Engineer: The target is a bacterial carboxymuconolactone decarboxylase protein, with this sequence: MNAERYERGARMLAAVDGVAGLEVVETLAKSFPDFARYVVEFPFGDIYTREGLGLRERELATVAALCALGNALSQLRVHVHAALHVGCKPGEVVEVVMQMAVYAGFPAALNGLSVVREVFAETGIQLPLD

The starting design is a nanobody: QLQLVETGGGLVKPGGSLRLSCVVSGFNVSEYLMAWVRQAPGKELEWVSSIFAEFDYTYYEDSVKGRFTISTDNAKNTLYLQMSSLKPEDTAVYYCARSLLPRYYILYWGQGTQVTVSS

Predicted structure:
């Protein structure tokens, strides 16, 4: 194990996913330790640490991708929380998910908006937005 | 060279308090996930608490939650464990550690400091 690569990824994971992010990976590591290490080292240690795109933009792009996939709603929930945590405005998250109606269809966008509604309720964000 | 030096252990009566200190050299304590782990006589290592000071995230084992407080003084590069309402079950050697996960994968640890809670 390259501890420096892992710790770089863990710091980025903490920055993106908040206090619970390391615990989610810890739970995964109990059953699938190699895959948990891959989750920390590659997405967060290698990709998210690149200078070419800020965390805000990375999380909006991730929300778009997960919404459009249509079958990744549990991961979409994680990344709606992450987007808010890294400083995306609630309106920006809503706009990204609504835009997926154009590219992934209304079923994907409606499912995505349901996830947004649930996360906003959990975090105290009132809908409709002003 | 990386060095973690624990101090502050001792003998204390049940209900008492102690503050453990860990002076760190070789890296900045606030930039890494830091932990306290303990080992009671004849038992396995037990995780106690962790902190990621850069983000102000703290994690506690259930049996110490509300009684122990983990913190750092970044100017002194020092990790602390404030222990209160101590019980005989808290008797152990306490180690300061740098870890990869809140509860697992200790990379570096000190030589430990003994805490004994007895009447």

How does it sit on the target?

Analyst: Every statement about binding here rests on a prediction, and the structures too are computed, not measured. Numbering runs sequentially along each chain, not by an antibody scheme.

The nanobody lies mainly against helices near the target's N-terminus. In CDR2, Phe52, Phe55, Tyr57 and Tyr59 cover a patch including target Arg11, Ala14, Ala15 and Val19, while Glu54 forms a salt bridge with that arginine. In CDR3, Leu100, Leu101 and Pro102 lie over target Tyr6 and Leu22, with Arg98 and Arg103 pairing with nearby target glutamates. CDR1 touches target Glu7 and Arg11.

Engineer: What happens with Y32W in CDR1, together with R103K and L107W in CDR3?

Analyst: Predicted affinity decreases sharply. In the starting design, Tyr32 rests on target Glu7, Leu107 touches target Ala3, and Arg103 forms salt bridges with target Glu23 and Glu26. The new design has no reliable placement. The tryptophans may be too bulky, or lysine may span the glutamates less well, but these effects can't be separated. The start remains the incumbent, the best design so far.

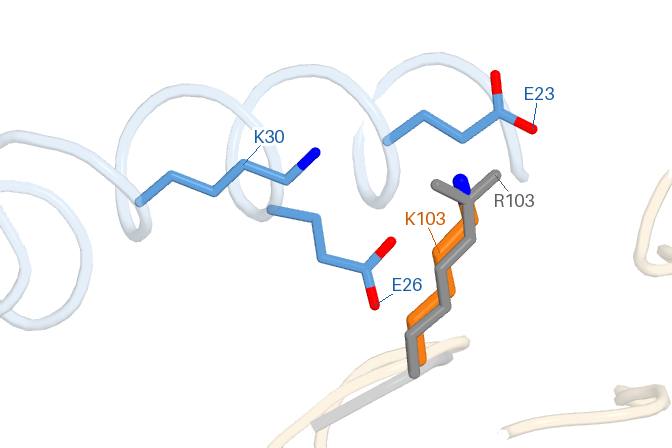
R103K is shown with the old side chain gray, the new one orange, and target Glu23, Glu26 and Lys30 blue. The close-ups each come from a single predicted structure, whose polar contacts are dashed; the text goes by what most predictions agree on, which may be fewer bonds.

Engineer: And L101V alone, in CDR3?

Analyst: It is predicted to be severely damaging. Leu101 lies against target Tyr6 and Glu26, and with valine the binding arrangement becomes uncertain. Valine is also hydrophobic, but it is shorter and branches nearer the backbone, so leucine's reach probably matters.

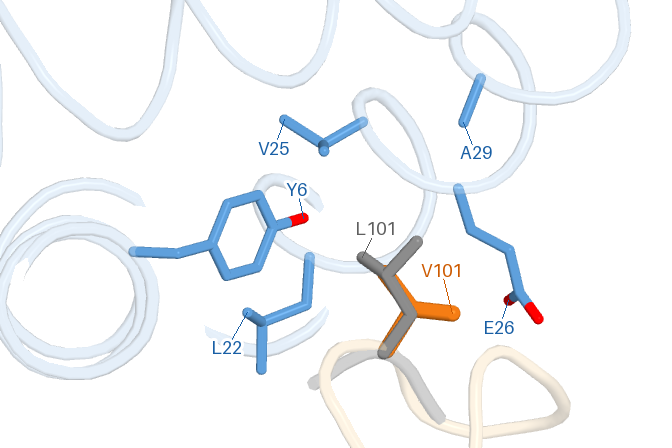
L101V is shown near target Tyr6, Leu22, Val25, Glu26 and Ala29.

Engineer: What does E54Y do in CDR2?

Analyst: It is expected to reduce affinity. Glu54 leans on target Arg11 and pairs with its charge, whereas tyrosine finds no lasting contact. The lost salt bridge is the likely cost.

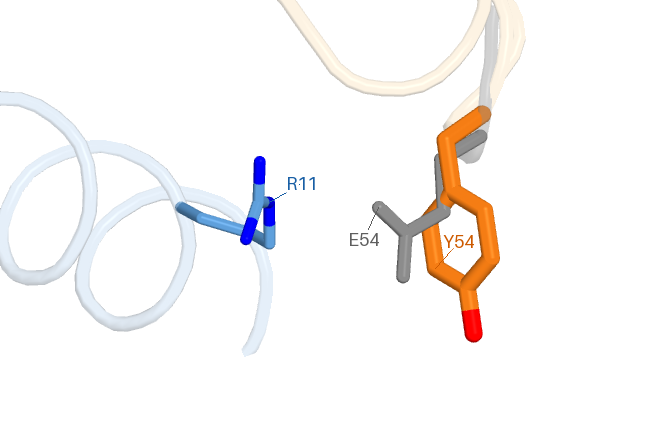
E54Y is shown beside target Arg11.

Engineer: How does P102H in CDR3 fare?

Analyst: Predicted affinity decreases greatly. Pro102 sits against target Leu22 and Glu26, and the histidine design cannot be placed with confidence. Proline is compact and restricts the backbone, so a larger polar ring could disturb both the fit and the loop's shape.

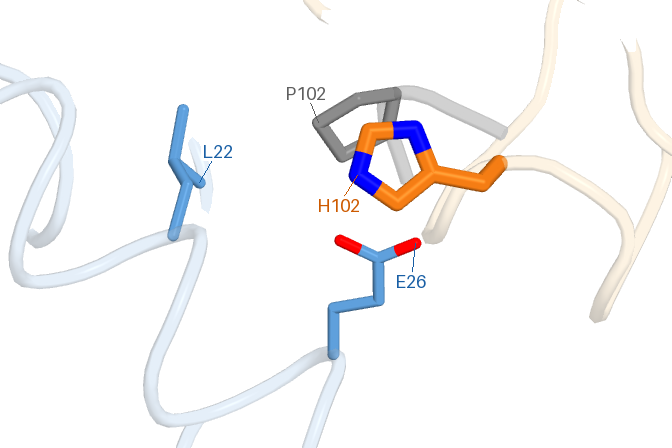
P102H is shown with target Leu22 and Glu26.

Engineer: What about Y104E, further along that loop?

Analyst: That change is expected to enhance affinity, and the design becomes the incumbent. Tyr104 rests against target Glu26 and Lys30, while glutamate only grazes them. Binder Glu54 also loses its packing against target Arg11, though their salt bridge stays. A negative charge near Lys30 might help, but the contacts don't really explain the gain.

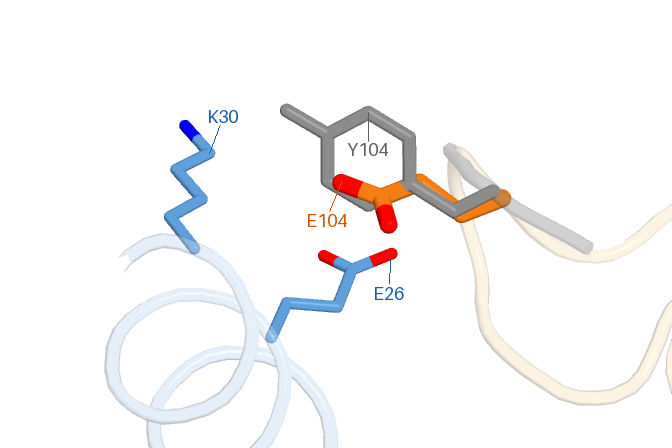
Y104E is shown near target Glu26 and Lys30.

Engineer: With Glu104 carried forward, what does E54D do?

Analyst: Predicted affinity increases, so Asp54 joins the incumbent. Aspartate keeps the salt bridge to target Arg11 and restores the packing against it. The same charge on a side chain one carbon shorter seems to fit the arginine more snugly.

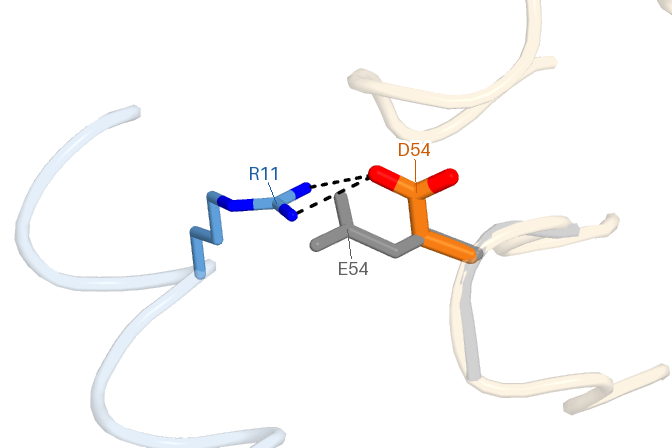
E54D is shown next to target Arg11.

Engineer: What comes of combining D54Q, F55S and E104R?

Analyst: The combination is predicted to be highly damaging, and it yields no dependable pose. It removes the charge that pairs Asp54 with target Arg11, strips away the Phe55 ring covering target Arg11, Ala14 and Ala15, and reverses the charge near target Glu26 and Lys30. Any of these could contribute.

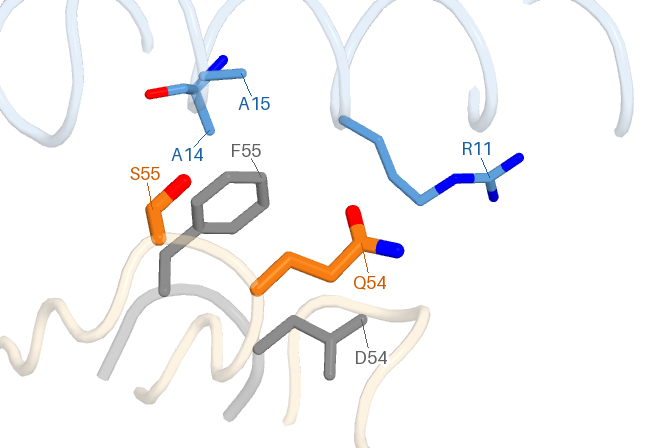
F55S and D54Q are shown with target Arg11, Ala14 and Ala15.

Engineer: And L100W in CDR3?

Analyst: It is expected to reduce affinity substantially. Leu100 touches target Met1, Tyr6 and Glu7. Tryptophan keeps those and adds target Ala3, but neighbouring binder Leu101 loses its contact with Tyr6. The big ring may displace its neighbour from a more valuable contact, which would fit the sensitivity seen with L101V.

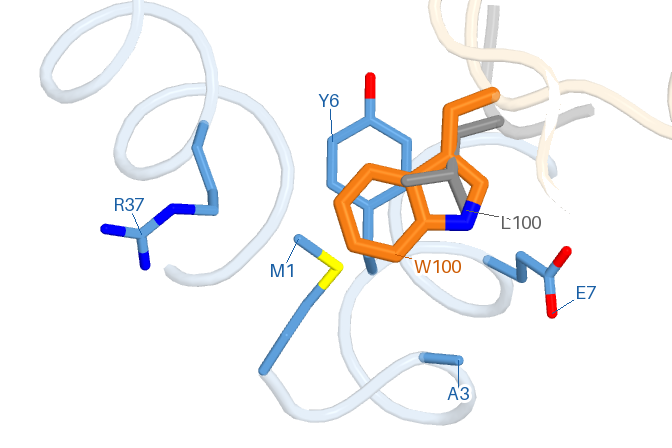
L100W is shown among target Met1, Ala3, Tyr6, Glu7 and Arg37.

Engineer: What about D56G and Y59F in CDR2, along with E104S?

Analyst: Together they are predicted to be advantageous, and all three enter the incumbent. Position 56 has no stable contact before or after. Phe59 gives up tyrosine's hydrogen bond to the backbone of target Val19 but still lies against Val19 and Glu23. Where Glu104 only brushed the target, Ser104 hydrogen-bonds to target Glu26, with backbone bonding as well. Target Leu22 also trades contact with binder Phe52 for binder Tyr57. The serine's bonds are a plausible source of the gain, but no design isolates that change.

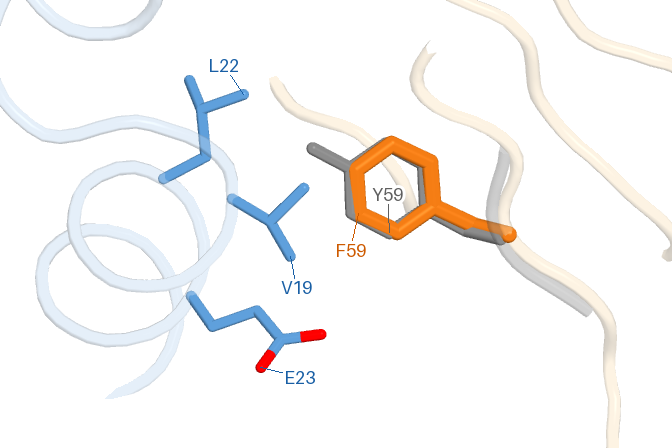
Y59F is shown with target Val19, Leu22 and Glu23.

Engineer: On that incumbent, how does F55D fare?

Analyst: Predicted affinity decreases steeply. Phe55 covers target Arg11, Ala14 and Ala15, and with aspartate no trustworthy pose emerges. An acid near arginine might look attractive, but the alanines and the arginine's carbon chain offer a nonpolar surface that probably suits a ring better.

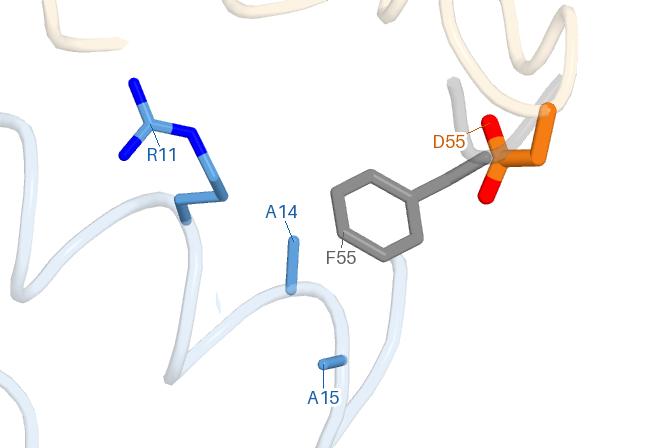
F55D is laid onto the earlier design's pose, beside target Arg11, Ala14 and Ala15.

Engineer: What does Y57H do, in the same loop?

Analyst: It is predicted to be very damaging. Tyr57 lies against target Ala14, Gly18, Val19 and Leu22, and hydrogen-bonds to the Ala14 backbone and to target His85. Histidine keeps only the contacts with Gly18 and Val19. It appears too short to cover the patch or reach the partners of tyrosine's hydroxyl.

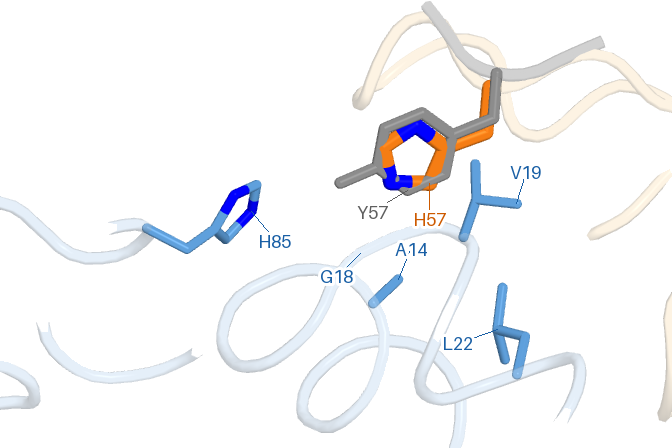
Y57H is shown among target Ala14, Gly18, Val19, Leu22 and His85.

Engineer: And F55Q?

Analyst: This is expected to reduce affinity greatly. Glutamine still touches target Ala14 and Ala15 and adds a hydrogen bond to the Ala15 backbone, but it loses phenylalanine's contact with target Arg11. Binder Phe52 picks up target Ala10, while binder Tyr57 loses target Leu22. Since a neutral replacement also fares badly, charge is unlikely to be the whole problem with F55D, and the ring itself seems important.

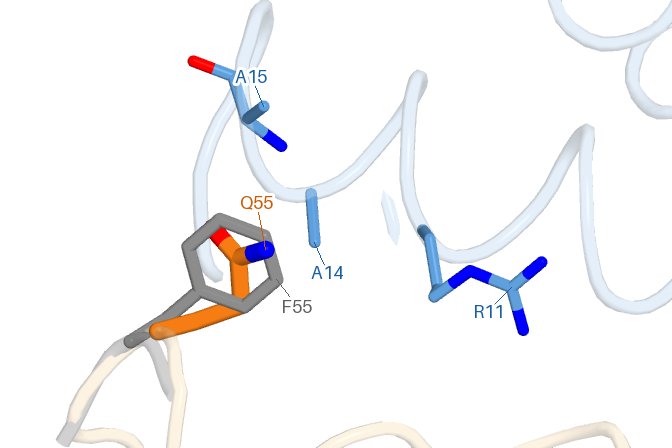
F55Q is shown with target Arg11, Ala14 and Ala15.

Engineer: What happens with P102G?

Analyst: Predicted affinity decreases. In the incumbent, Pro102 rests on target Leu22, and glycine exchanges that for a backbone hydrogen bond to target Glu26. Binder Phe59 now reaches Leu22, but binder Leu101 and Ser104 lose their hold on Glu26. That suggests proline helps position its neighbours, a job flexible glycine would do poorly.

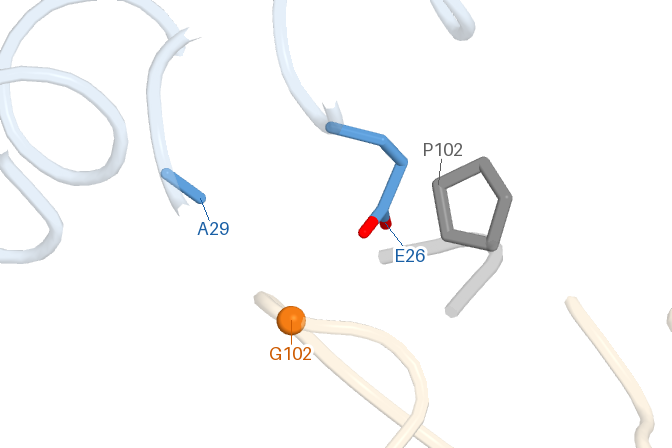
P102G is shown with the old binder laid onto the new pose, near target Glu26 and Ala29.

Engineer: How about F52Y, F55I and P102R together?

Analyst: That design is predicted to be strongly damaging to affinity. Tyr52 keeps phenylalanine's contacts with target Arg11 and Ala14. Ile55 holds target Ala14 and Ala15 but loses Arg11, and Arg102 swaps packing against target Leu22 for a salt bridge to target Glu26. Elsewhere, binder Tyr32 gains a hydrogen bond and Arg98 a salt bridge, both to target Glu4. However, binder Tyr57 loses its bond to the Ala14 backbone and its contact with Leu22, and binder Leu101 leaves Glu26. The new polar contacts apparently don't repay those losses, though no single change can be blamed.

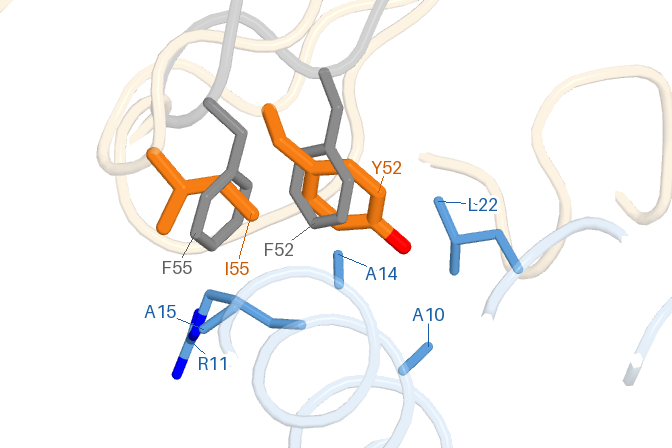
F52Y and F55I are shown with target Ala10, Arg11, Ala14, Ala15 and Leu22.

Engineer: What does E31Q do in CDR1?

Analyst: It is predicted to be tolerated, with affinity about unchanged, so the incumbent keeps Glu31. Either residue makes a backbone hydrogen bond to target Arg11, which presumably doesn't depend on the side chain's charge.

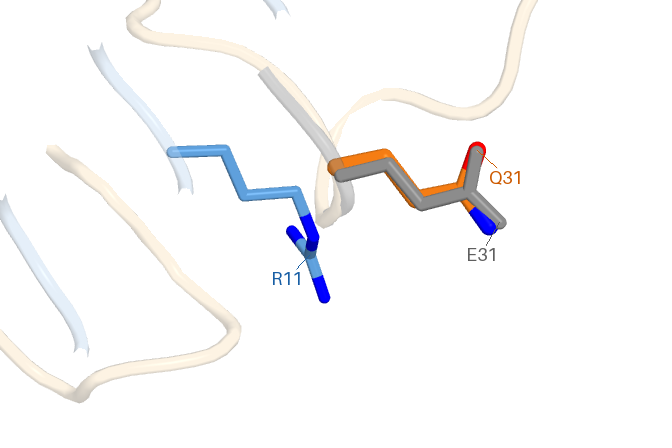
E31Q is shown beside target Arg11.

Engineer: Which design is best overall?

Analyst: The incumbent carrying E54D, D56G, Y59F and Y104S, that serine arriving by way of glutamate. Its predicted affinity is far above the start's, and its interface is modelled with confidence. Its sequence is: QLQLVETGGGLVKPGGSLRLSCVVSGFNVSEYLMAWVRQAPGKELEWVSSIFADFGYTFYEDSVKGRFTISTDNAKNTLYLQMSSLKPEDTAVYYCARSLLPRSYILYWGQGTQVTVSS

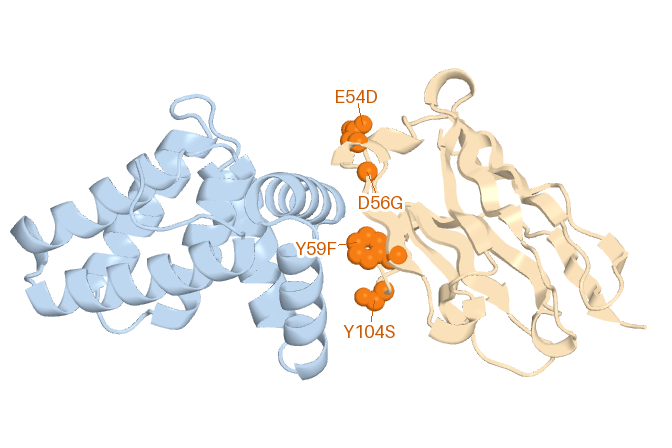
The final complex is shown with the target pale blue, the binder pale orange, and side chains that differ from the start as orange spheres.

Engineer: So what does this target want from a binder?

Analyst: The predictions favor aromatic CDR2 side chains over the target's Arg11 to Val19 patch, especially Phe55 for nonpolar cover and Tyr57 for both packing and hydrogen bonds. Position 59 can do without its hydroxyl, at least alongside Gly56 and Ser104. At 54 they favor a short acid, although its contact with target Arg11 is no longer evident in the final model.

In CDR3, they favor leucines at 100 and 101 against target Tyr6, and proline at 102 against target Leu22. The best design also keeps Arg98 paired with target Glu7 and Arg103 with target Glu23 and Glu26, and has small, polar Ser104 bonding to Glu26, though none of those three is tested alone.

They argue against polar replacements at 55, shorter side chains at 57 or 101, extra bulk at 100, and replacing Pro102. On this surface, a new contact is not expected to help when it unsettles the packing of those central residues.